The target is UPF0102 protein DBZ36_16145 from Alginatibacterium sediminis.

Target sequence: MRAEQQAARYLQGQGLTLVERNFSCRCGEIDIVARDQSVWVFAEVKFRSQQTFGGVDHAISKAKQRKIINTAEFYLHNKGLNINNLQIRFDAVLIENQEPRLRWLKNAFGG

Starting nanobody, numbered sequentially along the chain: DVQLQASGGGSVQAGGSLRLSCVASQNNIGDFMSGWYRQVPGSQRERVALIFNSRPSYAGSVEGRFTISRDNAKNSIYLQMNNLKPEDSAVYYCRAFGEDTYWGQGTQVTVSS

Folding the sequences together gives this model.
Amino acid sequence: MRAEQQAARYLQGQGLTLVERNFSCRCGEIDIVARDQSVWVFAEVKFRSQQTFGGVDHAISKAKQRKIINTAEFYLHNKGLNINNLQIRFDAVLIENQEPRLRWLKNAFGG
Amino acid sequence: DVQLQASGGGSVQAGGSLRLSCVASQNNIGDFMSGWYRQVPGSQRERVALIFNSRPSYAGSVEGRFTISRDNAKNSIYLQMNNLKPEDSAVYYCRAFGEDTYWGQGTQVTVSS
């Protein structure tokens, strides 16, 4: 996916460590798994041909947000981690055909 | 859809024990990561314990006192709660992580003294 690769490169350039891309399980899918220092970051990448108006809910449905959150919890537990001891953040990277072409929304949902 | 039914709550004195049960219908609970959450009125639900592939994890506040387990033959998960404290008083909910979020109905645990 070109948009996901662009998002991954952007986040890496901002200082995040990429851990994994395109994780999938019964609960759903996660486009990018990364670390921002001690924080586990789960990023959803959305490509839009038109600029998204309003907040993240207009770009990523509540149902999709829920699936991403559930999938992140599964991912971390399945890696042998104790989620109760972790700092977790859910971001969105919106890639659009109009300027600004990339918008990184930290803490876009889940919290 | 998975339907979850939680039971086993009640009132106990501090230091006492309770065992919560959560029975799943229709789907095999063993195919899902599952867990127990609790909620005090006016607060968000907090994660207490999770289990998947026989590996549990716990909130620090309950580690060493609570044990989550799963019995695939009975399609159930359990929470054994020992050395209960007044701070453990809450409504407890079981949860399964599937294609949707599945929650049981709450069961009240009240720890006095």
């Amino acid at each position: 996916m070109r948009a996901e690769q662009q998002a991954a490169r952007y986040l890496q350039g901002q200082g995040l460590t990429l851990v994994e891309r395109n994780f999938s399980c019964r609960c759903g899918e996660i486009d990018i798994v990364a670390r921002d220092q001690s924080v586990w970051v789960f990023a959803e990448v959305k490509f839009r041909s038109q600029q998204t108006f309003g907040g993240v809910d207009h770009a990523i449905s509540k149902a999709k947000q829920r699936k991403i959150i559930n999938t992140a919890e599964f991912y971390l537990h399945n890696k042998g981690l104790n989620i109760n001891n972790l700092q977790i953040r859910f971001d969105a990277v919106l890639i659009e055909n109009q300027e600004p072409r990339l918008r990184w929304l930290k803490n876009a949902f889940g919290g | 859809d998975v339907q979850l039914q939680a039971s086993g709550g009640g009132s106990v004195q501090a230091g006492g024990s309770l065992r919560l049960s959560c029975v799943a219908s229709q789907n095999n609970i063993g195919d899902f990561m599952s867990g127990w959450y609790r909620q005090v009125p006016g607060s968000q639900r907090e994660r207490v314990a999770l289990i998947f592939n026989s590996r549990p994890s716990y909130a620090g506040s309950v580690e060493g006192r609570f044990t989550i387990s799963r019995d695939n033959a009975k399609n159930s998960i359990y929470l054994q709660m020992n050395n209960l404290k007044p701070e453990d008083s809450a409504v407890y909910y079981c949860r399964a992580f599937g294609e949707d979020t599945y929650w049981g109905q709450g069961t009240q645990v009240t720890v006095s003294s």

All structures and binding outcomes here come from computation, not measurement.

## Round 1

Q: How does the starting nanobody respond to M33Y in CDR1, I51L in CDR2 and R95Q in CDR3?

A: Computed binding drops sharply, and no reliable complex is modelled. Binder Met33 had rested against the target's helical Glu73, Phe74 and His77, which Ile51 only grazed, while binder Arg95 bonded to target Asn70 and Glu73. Glutamine cannot keep the Glu73 salt bridge, one possible cause among three changes.

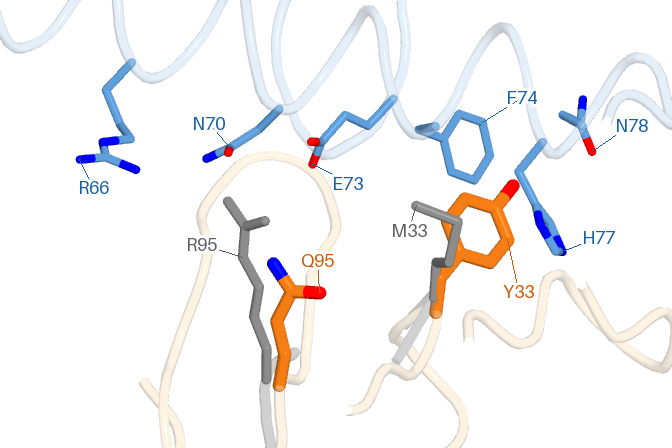
M33Y and R95Q overlaid on the earlier pose near target Asn70, Glu73, Phe74 and His77, with old side chains gray, new ones orange and target residues blue. In every panel, a dashed line is a polar contact in that particular model; the text goes by what most predictions agree on, which may be fewer bonds.

## Round 2

Q: What do I51Y and A59L do in CDR2?

A: They bring a predicted loss. Despite their added bulk, both residues still only brush the target, at His77 and Asn84 respectively. Elsewhere, binder Ser57 loses its hydrogen bond to His77, and packing on target Arg26 and Ile83 disappears, suggesting an indirect disturbance.

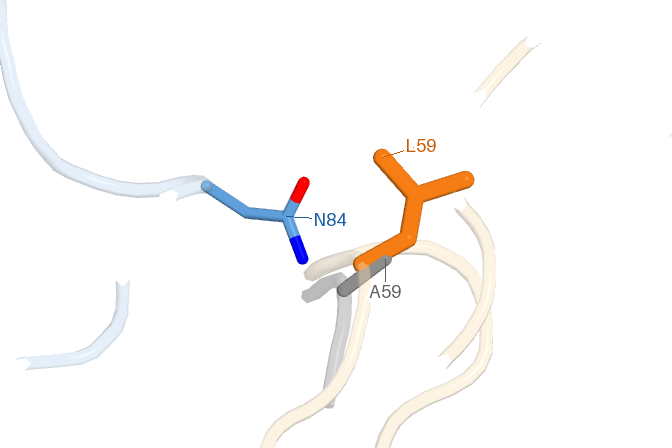
A59L beside target Asn84.

## Round 3

Q: What follows from S57T in CDR2 with G98Q in CDR3?

A: Computed binding goes up, and this becomes the baseline. Thr57 keeps serine's packing on target Asn82 but loses the His77 hydrogen bond. Where glycine hardly reached the target, Gln98 lies against loop residue Arg26 and forms a backbone hydrogen bond to Asn70. Binder Glu99 also gains a salt bridge to target Lys67. A better-seated CDR3 may explain the gain, though neither mutation is tested alone.

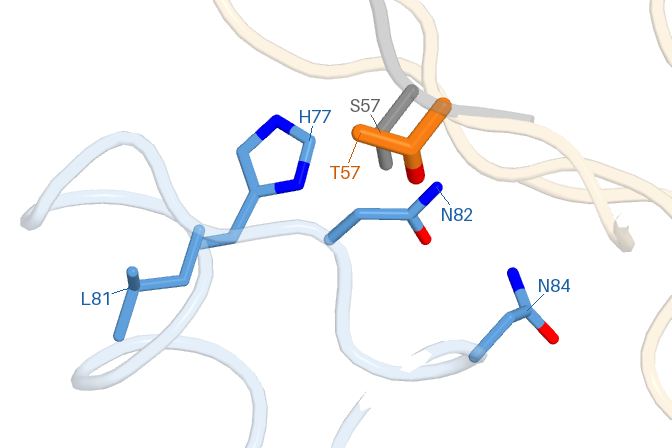
S57T with target His77, Leu81, Asn82 and Asn84.

## Round 4

Q: How does the baseline take F52Y in CDR2 and E99L in CDR3?

A: The result is a predicted loss. Tyr52 adds target His77 to the existing Phe74 contact. Leu99 still lies against target Lys67 but cannot form the salt bridge, and binder Gln98 loses its backbone bond to Asn70. Either lost interaction could contribute.

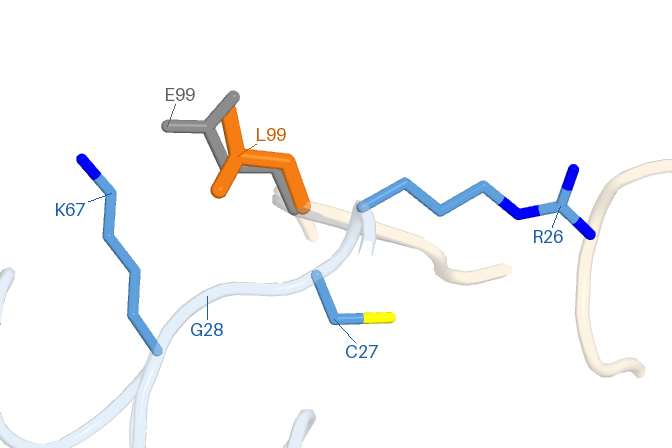
E99L near target Arg26, Cys27 and Lys67.

## Round 5

Q: What happens with T101N alone in CDR3?

A: A predicted gain makes this the new baseline. Asparagine hydrogen-bonds to target Asn70, as threonine did. Meanwhile, binder Asp100 gains a salt bridge to target Arg66, Glu99 reaches target Cys27 and Thr57 meets target His77. The amide may preserve the bond while letting its neighbours settle better.

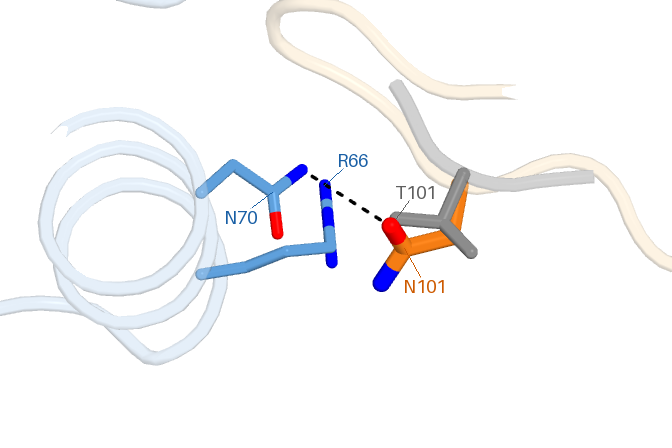
T101N beside target Arg66 and Asn70.

## Round 6

Q: What is the effect of Y58M in CDR2?

A: Computed binding is essentially unchanged, and the baseline keeps tyrosine. Both residues bond to target Asn82 through their backbone, which may be why the ring is replaceable. Binder Thr57 slips off target His77 at no evident cost.

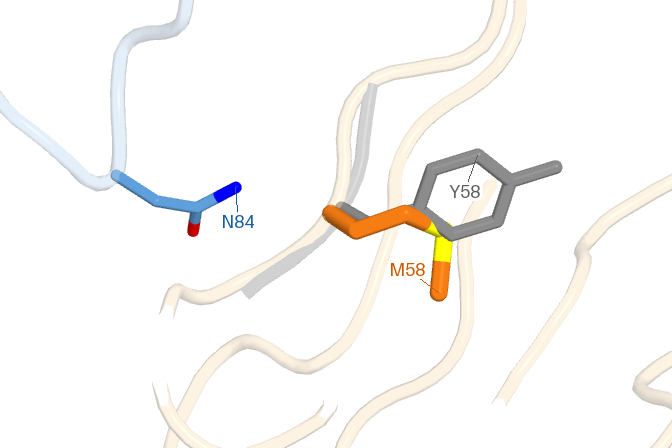
Y58M beside target Asn84.

## Round 7

Q: And T57M, one position earlier?

A: Computed binding goes down. Methionine keeps threonine's contacts with target His77 and Asn82 and adds Ile83, so the contacts do not explain the loss. A compact polar residue may simply fit this site better.

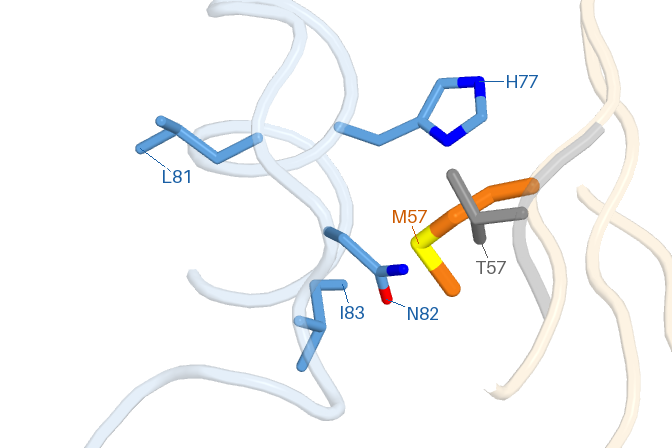
T57M with target His77, Leu81, Asn82 and Ile83.

## Round 8

Q: What does R95E do in CDR3?

A: It causes a large predicted loss, leaving no dependable pose. Arg95 hydrogen-bonded to target Asn70 and formed a salt bridge with Glu73. Glutamate would put one negative charge beside another, probably turning attraction into repulsion.

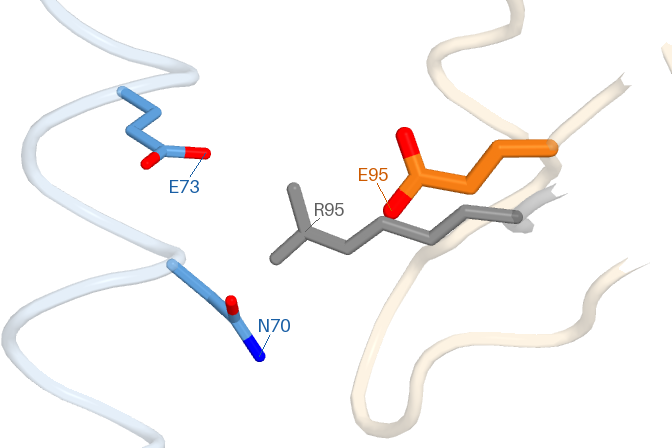
R95E beside target Asn70 and Glu73.

## Round 9

Q: How do F52Y and N53R in CDR2 fare alongside E99A in CDR3?

A: Computed binding goes up, and all three enter the baseline. Tyr52 rests on target Phe74 as phenylalanine did, and position 53 has no lasting target contact before or after. Ala99 retains packing on target Cys27 and Lys67 and the backbone bond to Asn70. The Glu99 salt bridge was already absent from the preceding baseline, so the charge may have been dispensable. These unchanged contacts leave the gain unexplained.

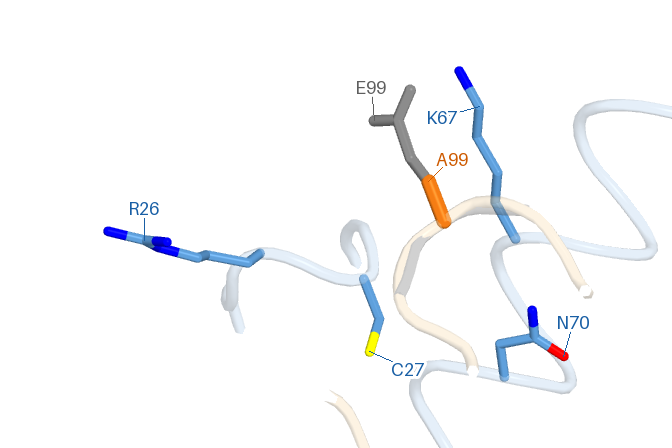
E99A with target Arg26, Cys27, Lys67 and Asn70.

## Round 10

Q: What comes of L50E and Y58G in CDR2?

A: The predicted loss is large, and the complex cannot be modelled with confidence. Leu50 lay against target His77, while the Tyr58 backbone bonded to target Asn82 and Asn84. Glutamate may be repelled by the target's nearby Glu73, and glycine may loosen that backbone.

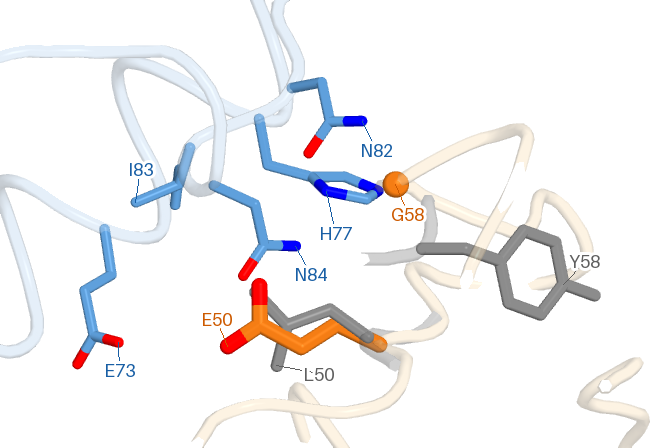
L50E and Y58G overlaid on the earlier pose near target Glu73, His77, Ile83 and Asn84.

## Round 11

Q: What about D31Q in CDR1 with L50Y and A59L in CDR2?

A: Computed binding goes down steeply. Positions 31 and 59 remain marginal to target Arg26 and Asn84. Tyr50 trades target His77 for Ile83 and Glu73, hydrogen-bonding to the latter. Binder framework residue Arg47 loses Ile83, and Tyr58 loses its Asn84 bond, so the ring may be displacing its neighbours.

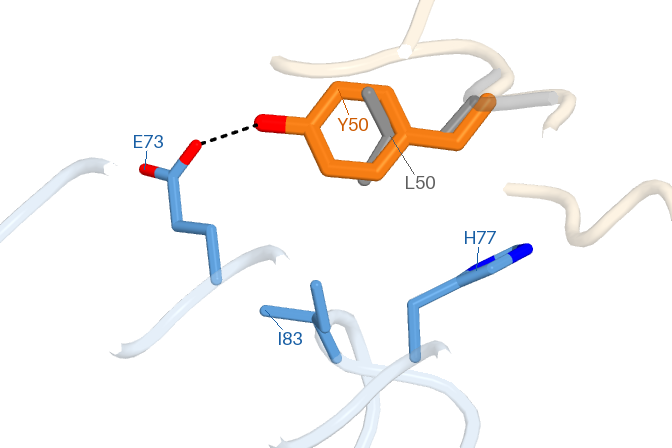
L50Y with target Glu73, His77 and Ile83.

## Round 12

Q: Where do R55G and T57I in CDR2, plus A99T in CDR3, lead?

A: To a large predicted loss, with no trustworthy pose. Arg55 had hydrogen-bonded to the target backbone at His77, Gly80 and Leu81, where a helix gives way to a loop. Glycine has no side chain to do this, a plausible cause. Changing Thr57, against target His77 and Asn82, or Ala99, against Cys27 and Lys67, could also matter.

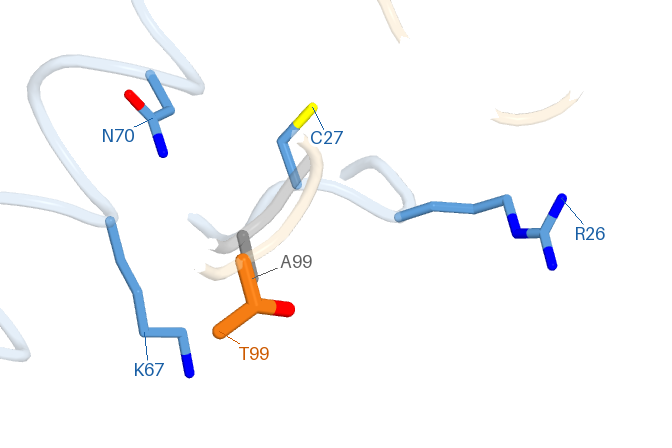
A99T with target Arg26, Cys27, Lys67 and Asn70.

## Round 13

Q: How does Y52H in CDR2 compare?

A: Computed binding holds about level, so Tyr52 stays. Histidine keeps the contact with target Phe74 and adds a hydrogen bond to Asn78. A ring against Phe74 seems sufficient, with no clear benefit from the extra bond.

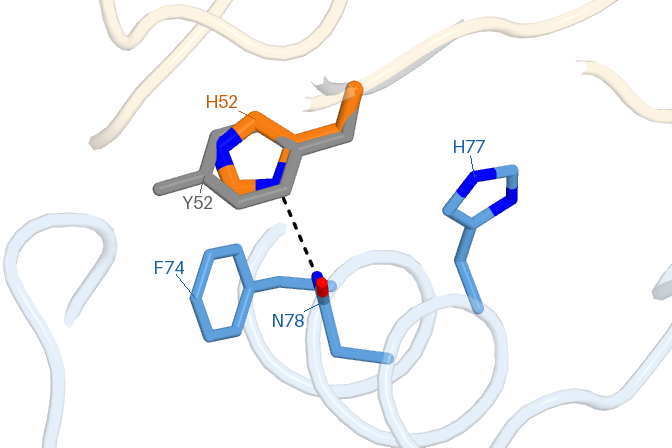
Y52H with target Phe74, His77 and Asn78.

## Round 14

Q: What results from L50F in CDR2 and Q98N in CDR3?

A: Together they give a predicted loss. Phe50 leaves target His77 for Ile83, and binder Tyr58 again loses its Asn84 bond. Asn98 keeps the backbone bond to target Asn70 but no longer touches Arg26, perhaps because it is shorter than glutamine.

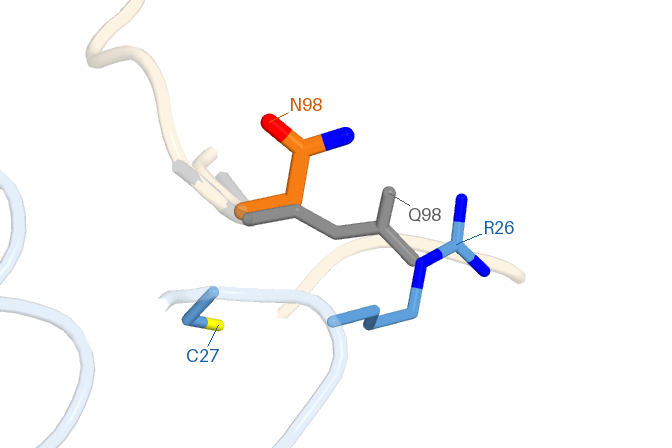
Q98N beside target Arg26 and Cys27.

## Round 15

Q: How does L50F fare with Y58A, also in CDR2, and R95A in CDR3?

A: Computed binding falls a long way, and no convincing pose emerges. Alanine cannot reproduce the bonds from Arg95 to target Asn70 and Glu73, consistent with earlier losses at that position. Altering Leu50 against target His77, and Tyr58 beside Asn82 and Asn84, may add to the damage.

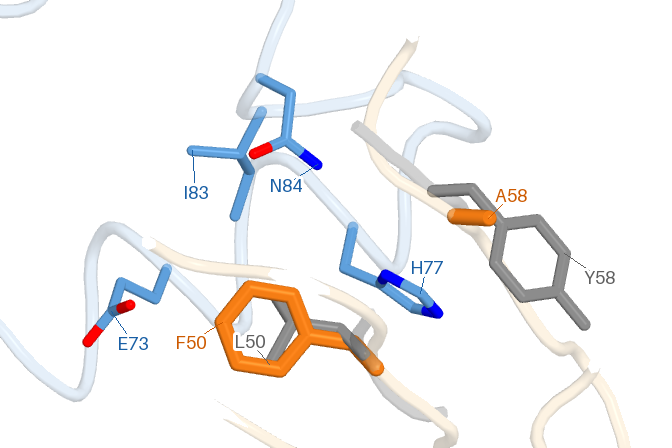
Y58A and L50F overlaid on the earlier pose near target Glu73, His77, Ile83 and Asn84.

## Round 16

Q: What do M33T in CDR1 and L50Y in CDR2 do together?

A: They produce a large predicted loss and no settled pose. Met33 covered target Phe74 and His77, and Leu50 also met His77. These target rings may favor flexible aliphatic partners, which neither short, polar threonine nor rigid tyrosine resembles.

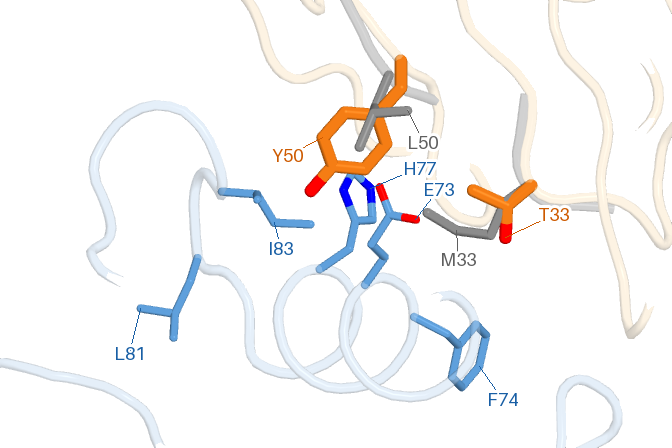
M33T and L50Y overlaid on the earlier pose near target Glu73, Phe74, His77 and Ile83.

## Round 17

Q: What happens when CDR3 takes Q98L, A99R and N101H?

A: Computed binding goes down markedly. All three positions lose their hydrogen bonds to target Asn70. Leu98 adds target Cys27 to its Arg26 contact, and His101 leans on Arg66. Arg99 bonds to the target's Arg26 backbone but brings positive charge close to Lys67. Repulsion and the lost bonds probably outweigh the new contacts.

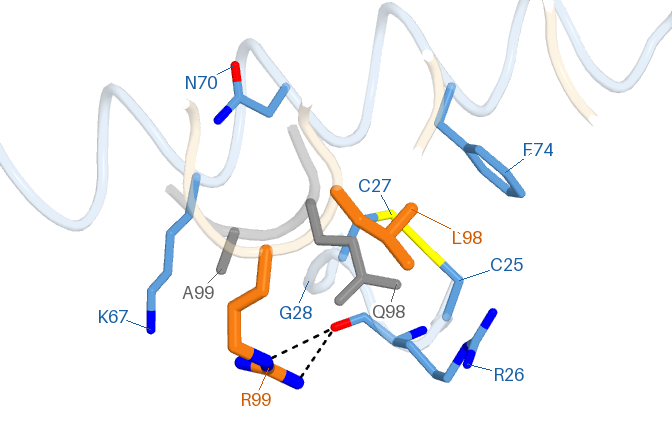
A99R and Q98L near target Arg26, Cys27, Lys67 and Asn70.

## Round 18

Q: What does A59Y do by itself in CDR2?

A: It brings a large predicted loss. Alanine only skimmed target Asn84, whereas tyrosine presses on Asn82, Ile83 and Asn84. New hydrogen bonds appear elsewhere, but binder Arg55 loses its bonds to the target's His77 and Gly80 backbone. The added bulk appears to shift CDR2 out of place.

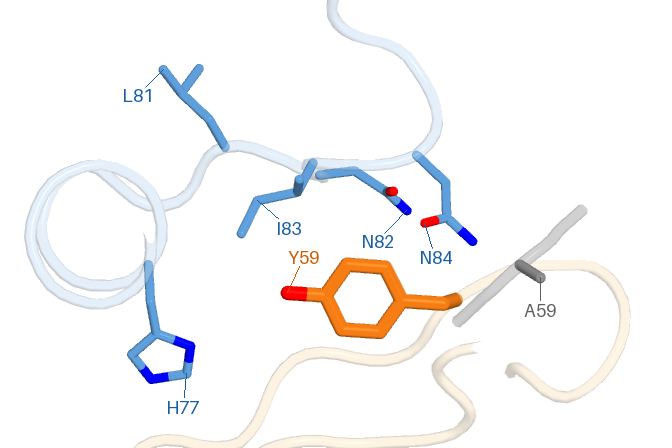
A59Y with target His77, Asn82, Ile83 and Asn84.

## What the target wants

The best design is the round 9 baseline, carrying F52Y, N53R, S57T, G98Q, E99A and T101N. It shows a large predicted gain over the start, with a confidently modelled interface.

Final sequence: DVQLQASGGGSVQAGGSLRLSCVASQNNIGDFMSGWYRQVPGSQRERVALIYRSRPTYAGSVEGRFTISRDNAKNSIYLQMNNLKPEDSAVYYCRAFQADNYWGQGTQVTVSS

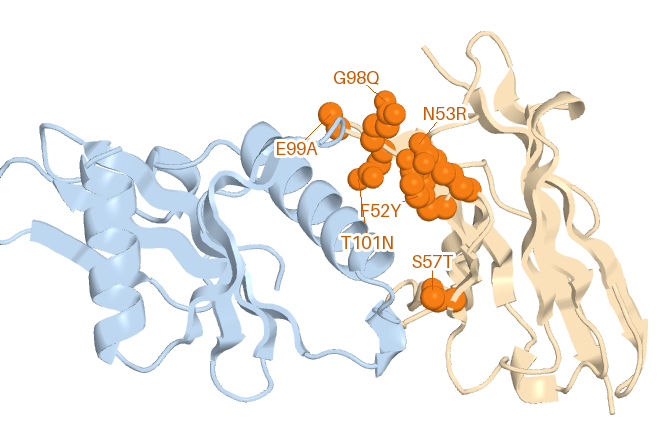
The final complex, with the target pale blue, the binder pale orange and side chains that differ from the start as orange spheres.

Along the target's helix, the predictions favor positive charge facing Glu73, supplied by binder Arg95 and Arg47. Target Asn70 takes hydrogen bonds from Arg95, Asn101 and the backbone of Gln98 and Ala99, with binder Phe97 packed alongside. Target Phe74 and His77 suit aliphatic Met33 and Leu50 and a ring at binder position 52.

At the edges, the predictions favor Arg55 bonding to the target backbone, compact Thr57, and backbone bonds from position 58, where methionine also serves. In CDR3, the best design reaches target Arg26 with Gln98 and keeps position 99 small and neutral.

The clearest things to avoid are negative charge at binder position 95, a large ring at 59 and methionine at 57. Replacing Met33, Leu50 or Arg55, or placing arginine near target Lys67, also accompanies predicted losses, though only in combination with other mutations. Extra contacts alone do not reliably raise computed binding.